# Reading a nanobody interface, one side chain at a time

The target is a YdhG-like domain-containing protein from Weeksellaceae: MMKTFEDYFSQFDEELIDKLETIRSEIKKEIPEATECIKYLMPTFVYETKNLIHFAAFTNHIGLYPGPEAVAFLERELSNYKTSKGAIQIPLEDDIHLDLIKKIVQHAKERILKTTKTTNK

The starting binder is this nanobody: QLQLVESGGGLVQAGGSLRLSCTASGSTFFMGWFRQGPGKEREFVASIGDDAKSTYYVDSVKGRFTISRDNAKNTLYLQMNSLKSEDTAVYYCAAVVFKDEDFTEHWGKGTRVTVSS

Predicted structure:
């Protein structure tokens, strides 16, 4: 049964595992209070009881799912990637750009904090 | 509301084959098969991404089961070969839908597979 990121990652070869671990590590660095779980068959980070970001490996890309607000906010930075509402595709032949991961999860964190702030008013 | 309807279950002898189908009422992101054997928790069997190429299998079915999907028909398949008694279970179709800012899970009612020795 898939319960941890390690369980999920064990399905892939070393090269892909290294890329997934790079994404995992950068997210943990940027948002250390986020927790790890598996939701929707995907690695998921949870921040303040809300889903911060999901990510998953596919045949030719890694998918990042930070929600539609982050994708819209970073439109310029994402211009060279395939995107849809709330989804970003990083081709497997590309290097992982740590500064992009940082910007994505920082915006997702701010979205969650903004929602929490509005509720407390 | 997304609806998932499974079919293709039945009684089969060990070593036999069955093909399960699941038709979704709309587009889905991930689809997969889960199963629940007698007195057991529901367990993952296989999943497939929306590209119809990215597949994952639990070790116990690798080489025997093949998951596939036809996105034009919104239909998921599971070809089950070399069936064993431990494959006896209710098989559930599951779908992940990407809606608004988040994912949701949807489940069929299940189709029963009985493998006799």

The site includes the target's Tyr8 and Gln11 in a helix, Phe12 just beyond it, and a loop carrying Tyr40 and Leu41. Strands contribute Met42, His54, Phe58 and Tyr65, with Thr59, Pro68 and the Lys85 loop nearby. The nanobody meets this surface with its three binding loops, CDR1 to CDR3, and part of its framework. Numbering runs sequentially along each chain and follows no antibody scheme.

Every structure here is predicted, and every binding outcome is inferred from those structures rather than measured. Each variant makes one mutation in the parent, the best design up to that point.

## Around the target's Phe12 and Phe58

Q: What does histidine in place of Tyr56, at the end of CDR2, do?

A: Predicted affinity is higher, and this variant becomes the parent. Tyrosine rests against the target's Gln11 and Phe12 and hydrogen-bonds to the Ala57 backbone. Histidine gives up that bond but adds contact with Tyr8, suggesting that the smaller ring fits better beside the helix.

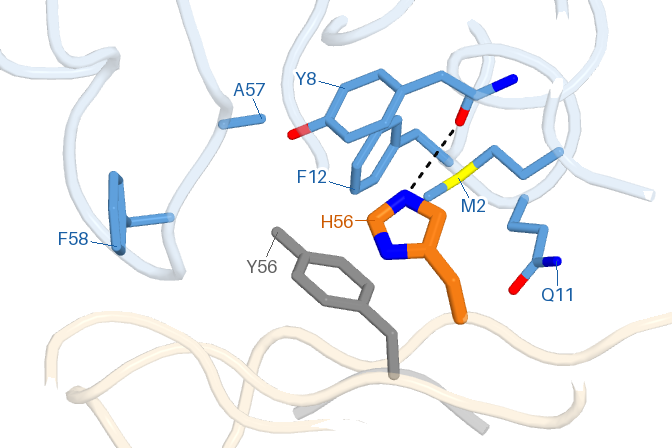
Histidine (orange) in place of Tyr56 (gray), with target residues including Tyr8, Gln11 and Phe12 in blue. Each close-up shows one of several predicted models, with close polar atoms joined by dashes; the description keeps to bonds found in a majority of the models.

Q: How does isoleucine in place of Phe30, in CDR1, fare?

A: The predicted effect is positive, and the mutation is kept. Phenylalanine touches the target's Leu41, Met42, Ala56 and Phe58, whereas isoleucine keeps only the first two. The binder's neighboring Phe29 now reaches Met42, however, so less bulk may let the pair settle more comfortably.

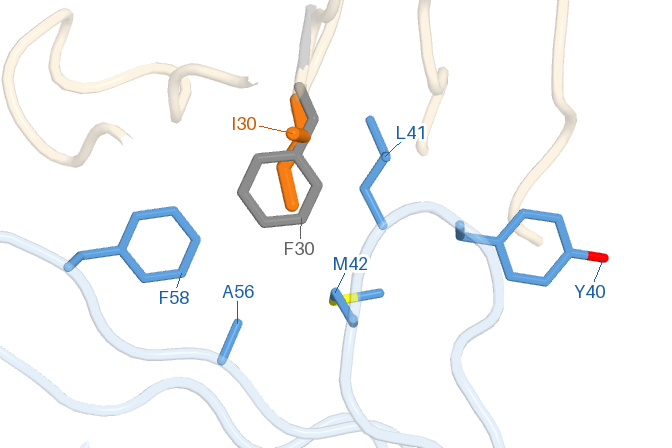
Isoleucine in place of Phe30, near the target's Leu41, Met42 and Phe58.

Q: What about phenylalanine in place of Ser54, in CDR2?

A: It is predicted to be harmful. Serine touches the target's Phe58 and hydrogen-bonds to both the backbone and side chain of Thr59. The ring spreads across Phe12, Leu16, Ala57, Phe58 and Thr59 but cannot make those bonds, and the extra packing apparently fails to compensate.

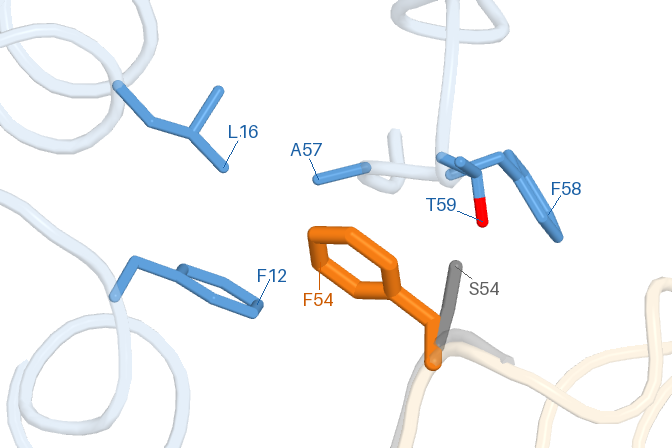
Phenylalanine in place of Ser54, with the target's Phe12, Phe58 and Thr59.

Q: What happens with valine in place of Phe29, in CDR1?

A: Predicted affinity is much lower. Phenylalanine spans the target's Met42, Phe58 and Tyr65, while valine reaches only Tyr65. The binder's Ser54 also loses its bond to the target's Thr59 backbone. Valine is hydrophobic too, but seems too short for this space.

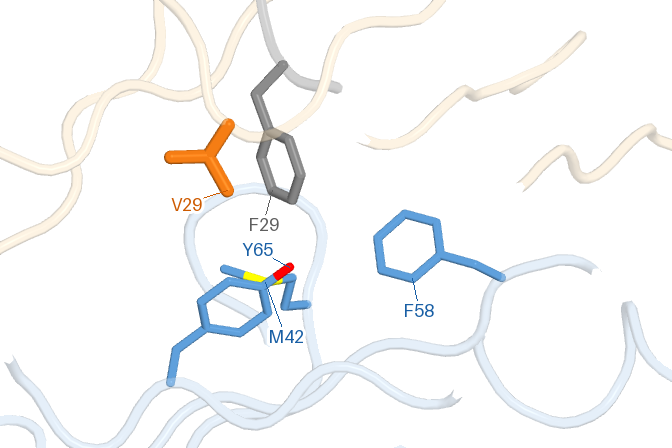
Valine in place of Phe29, beside the target's Met42, Phe58 and Tyr65.

Q: How does glycine in place of His56 compare?

A: The predicted effect is negative. In this parent, histidine contacts the target's Met2, Tyr8, Gln11 and Phe12 and hydrogen-bonds to the Tyr8 backbone. Glycine, having no side chain, only grazes Gln11. Contacts come and go elsewhere, seemingly without making up for the ring.

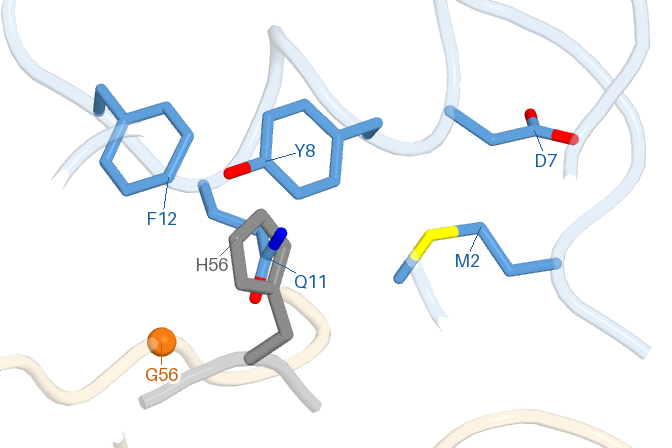
Glycine in place of His56, with the target's Met2, Tyr8, Gln11 and Phe12.

## CDR3 and the residues facing the target's Leu41

Q: What does tryptophan in place of Phe103, in CDR3, do?

A: It is predicted to be very harmful. Both rings touch the target's Tyr40, Met42, His54 and Tyr65, so their own contacts do not explain the drop. Nearby, the binder's Phe98 loses the target's Tyr65 and Gly86, hinting that the larger ring disturbs the loop.

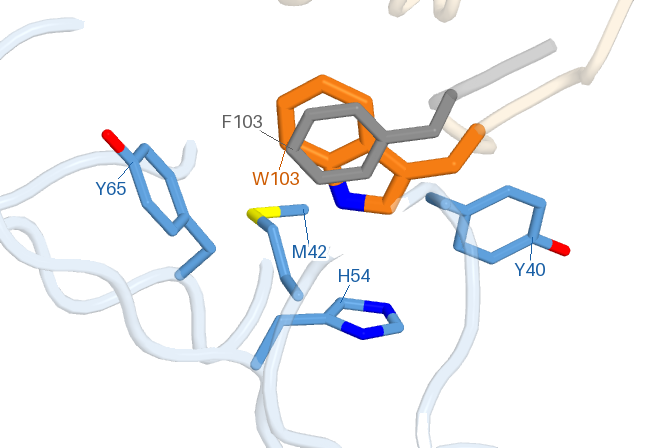
Tryptophan in place of Phe103, among the target's Tyr40, Met42, His54 and Tyr65.

Q: And aspartate in place of Glu101, also in CDR3?

A: Predicted affinity is about the same, so the parent stays. Both acids touch the target's Pro68 and form a salt bridge with Lys85. The shorter aspartate adds a hydrogen bond to the Gly86 backbone, with no evident benefit.

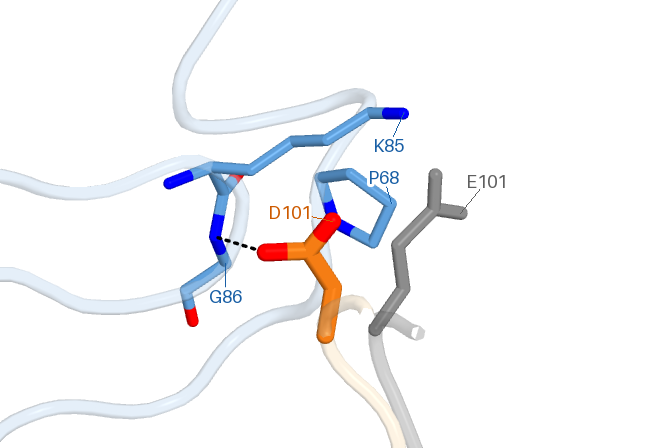
Aspartate in place of Glu101, near the target's Pro68, Lys85 and Gly86.

Q: What follows from asparagine in place of Gly32, just after CDR1?

A: The predicted effect is strongly negative. Glycine scarcely meets the target's Leu41, while asparagine presses against it, and the nanobody shifts. Despite some new contacts, the binder's Phe29 loses the target's Met42 and Phe58, and its Ile30 loses Leu41. Glycine probably leaves room that the leucine needs.

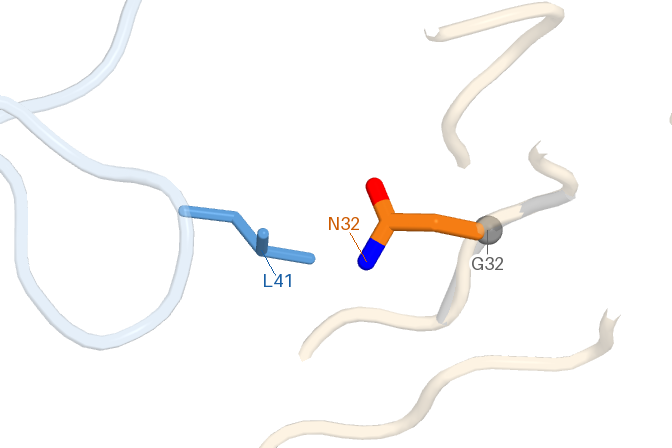
Asparagine in place of Gly32 by the target's Leu41, with the old binder laid onto the new pose.

Q: How does leucine in place of Val96, early in CDR3, fare?

A: Predicted affinity is far lower. Valine sits against the target's Tyr40. Leucine touches His54 as well, but the nanobody now docks differently, suggesting that the original arrangement cannot accommodate the longer side chain.

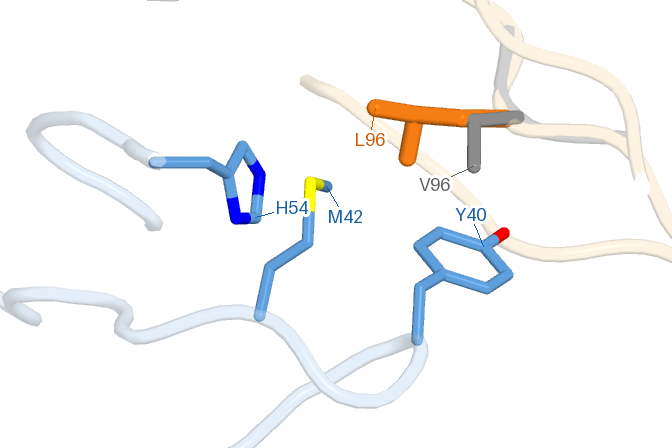
Leucine in place of Val96 near the target's Tyr40 and His54, with the old binder laid onto the new pose.

Q: What about arginine in place of Ser47, at the base of CDR2?

A: The mutation is predicted to be very harmful. Serine only brushes the target's Met2 and Leu41. Arginine contacts both, reaches Tyr8 and hydrogen-bonds to the Leu41 backbone, but the binder's Phe44 loses its contact with that leucine. Crowding a bulky, charged group into hydrophobic surroundings may outweigh the additions.

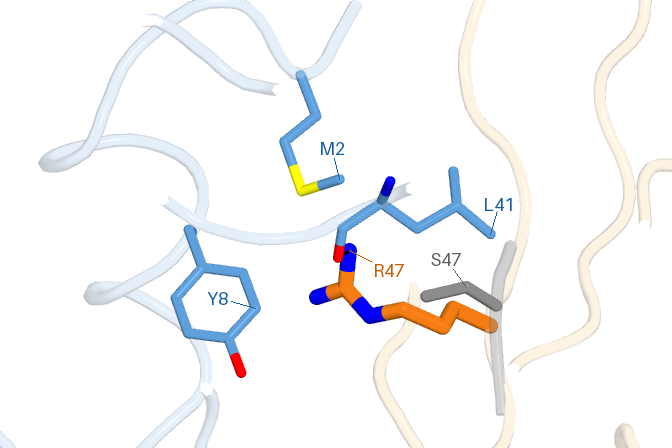
Arginine in place of Ser47, with the target's Met2, Tyr8 and Leu41.

## The target's Thr59 and the neighboring strands

Q: What happens with isoleucine in place of Asp51, in CDR2?

A: Predicted affinity is much lower. Aspartate hydrogen-bonds to the backbone and side chain of the target's Thr59. Isoleucine's side chain has no polar atoms and finds no lasting contact, so the likely cost is the loss of a polar anchor.

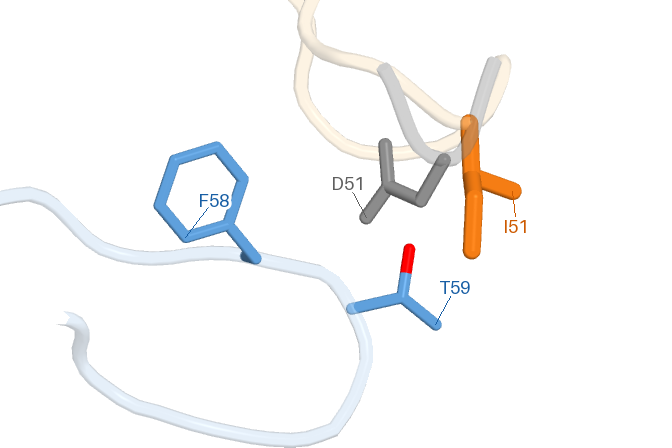
Isoleucine in place of Asp51, near the target's Phe58 and Thr59.

Q: How does methionine in place of Phe103 compare?

A: The predicted effect is negative. Methionine keeps the contacts with the target's Tyr40, Met42, His54 and Tyr65, and its backbone hydrogen-bonds to Tyr40. With the same neighbors, the difference may lie in shape: a flexible chain cannot lie against aromatic residues as a flat ring does.

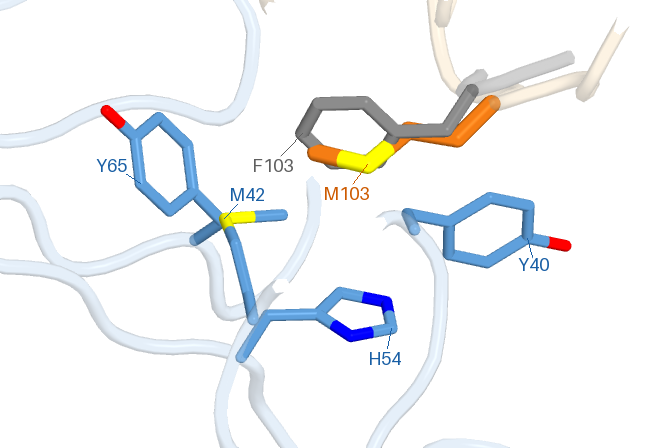
Methionine in place of Phe103, among the target's Tyr40, Met42, His54 and Tyr65.

Q: What does asparagine in place of Phe29 do?

A: Predicted affinity is far lower. The variant cannot be placed reliably on the target, so its contacts are unknown. A small polar amide is presumably a poor substitute for the ring that bridges the target's Met42, Phe58 and Tyr65.

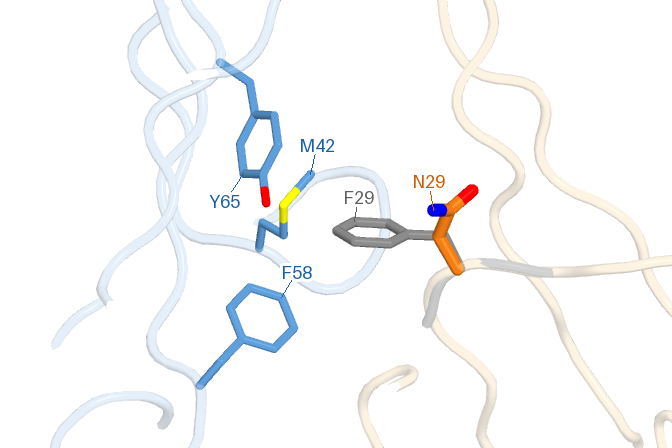
Asparagine in place of Phe29, laid onto the parent's pose beside the target's Met42, Phe58 and Tyr65.

Q: And threonine in place of Ser54?

A: It is predicted to be helpful and is carried forward. Threonine keeps the bond to the target's Thr59 backbone, drops the one to its side chain, and touches Phe12 instead of Phe58. The binder's Ser47 also settles against the target's Leu41. Unlike phenylalanine, threonine adds a little hydrophobic surface while retaining a hydroxyl, which may explain the gain.

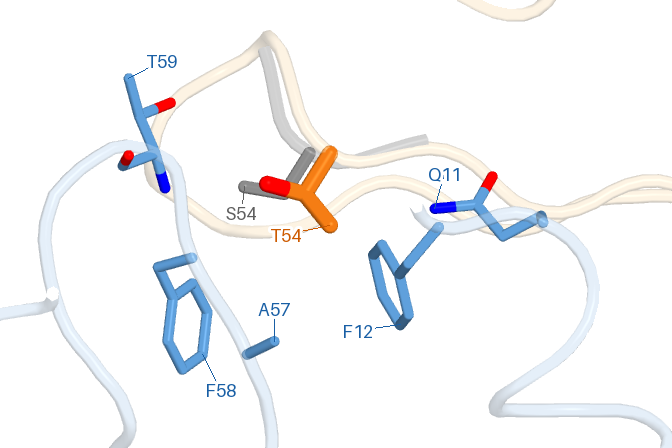
Threonine in place of Ser54, with the target's Phe12, Phe58 and Thr59.

Q: What comes of arginine in place of Phe29?

A: The predicted effect is strongly negative. Arginine hydrogen-bonds to the target's Tyr65 but gives up the ring's packing against Met42, Phe58 and Tyr65. The binder's Thr54 also loses its bond to the target's Thr59. Length seems no substitute for a broad hydrophobic face.

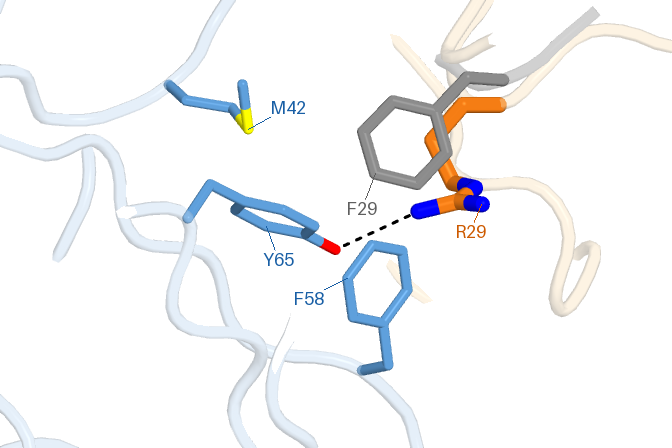
Arginine in place of Phe29, beside the target's Met42, Phe58 and Tyr65.

## The helices and loops flanking the strands

Q: How does tyrosine in place of His56, restoring the starting residue, fare in this parent?

A: Predicted affinity is lower. Both rings contact the target's Met2, Tyr8, Gln11 and Phe12, but tyrosine hydrogen-bonds to the Tyr8 side chain instead of its backbone. The binder's Ser47 and Glu101 also lose the target's Leu41 and Lys85, respectively. Again, the smaller ring appears to fit better.

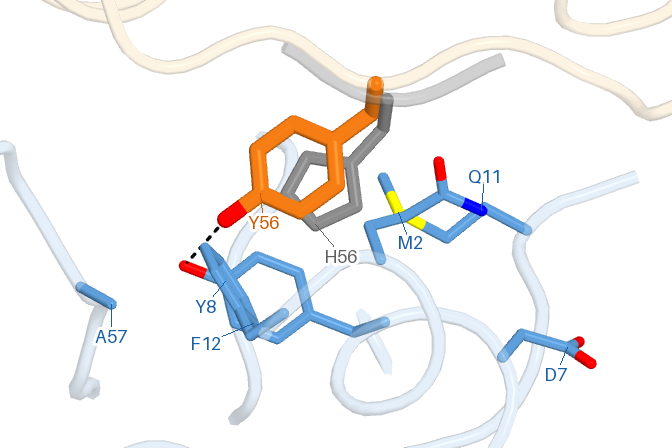
Tyrosine in place of His56, with the target's Met2, Tyr8, Gln11 and Phe12.

Q: What about tyrosine in place of Glu101?

A: It is predicted to be harmless, and the parent is unchanged. Glutamate touches the target's Pro68 and Lys85, with no salt bridge in this parent, and tyrosine does likewise. A negative charge seems optional here.

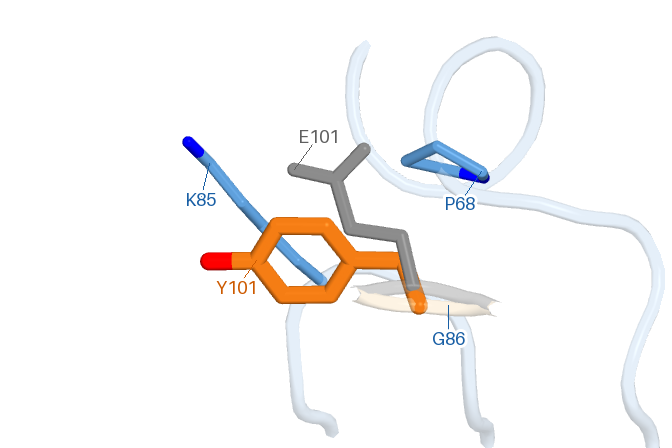
Tyrosine in place of Glu101, near the target's Pro68, Lys85 and Gly86.

Q: What does serine in place of Glu105, late in CDR3, do?

A: The predicted effect is roughly neutral, and glutamate stays. Glutamate leans on the target's Tyr40, which serine hardly reaches, and the binder's Phe98 loses the target's Gly86. Neither contact appears to contribute much.

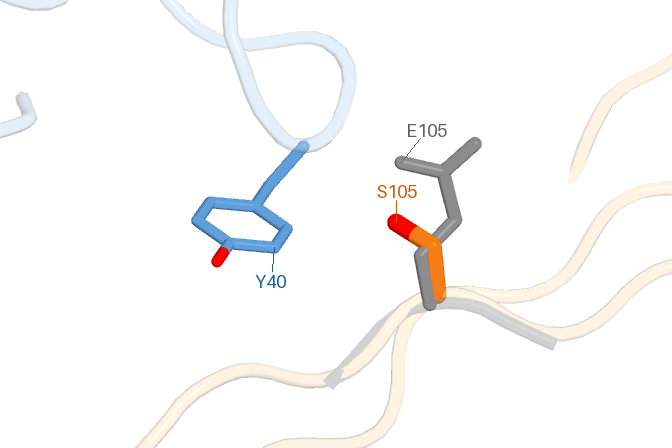
Serine in place of Glu105, beside the target's Tyr40.

## The whole interface

The best design overall is: QLQLVESGGGLVQAGGSLRLSCTASGSTFIMGWFRQGPGKEREFVASIGDDAKTTHYVDSVKGRFTISRDNAKNTLYLQMNSLKSEDTAVYYCAAVVFKDEDFTEHWGKGTRVTVSS

It carries isoleucine in place of Phe30, threonine in place of Ser54 and histidine in place of Tyr56. Its predicted affinity is much higher than that of the starting nanobody, and its interface is modelled with confidence.

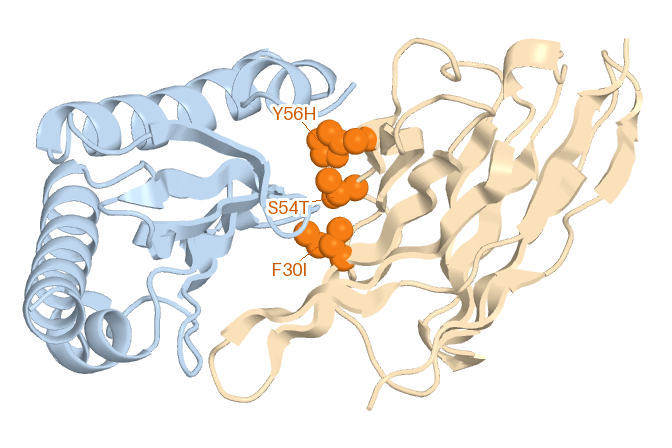
The final complex, with the target pale blue, the binder pale orange, and the mutated Ile30, Thr54 and His56 side chains as orange spheres.

For this target, the predictions favor two phenylalanines over the strands: the binder's Phe29 against Met42, Phe58 and Tyr65, and its Phe103 among Tyr40, Met42, His54 and Tyr65. Every replacement tried at either position lowers predicted affinity. At binder position 30, the more compact isoleucine is preferred to another ring.

In CDR2, they favor aspartate at 51 and a small hydroxyl-bearing residue at 54, preferably threonine, both hydrogen-bonding to the target's Thr59. At 56, histidine suits the target's helix better than tyrosine or glycine. Binder positions 101 and 105 tolerate the substitutions tried.

The predictions argue against added bulk at the binder's Gly32, Ser47 and Val96, which face the target's Tyr40 and Leu41, and against trading the bonds to Thr59 for hydrophobic side chains. A residue that touches more of this target can still lower predicted affinity, so the safer choice is one sized to leave its neighbors in place.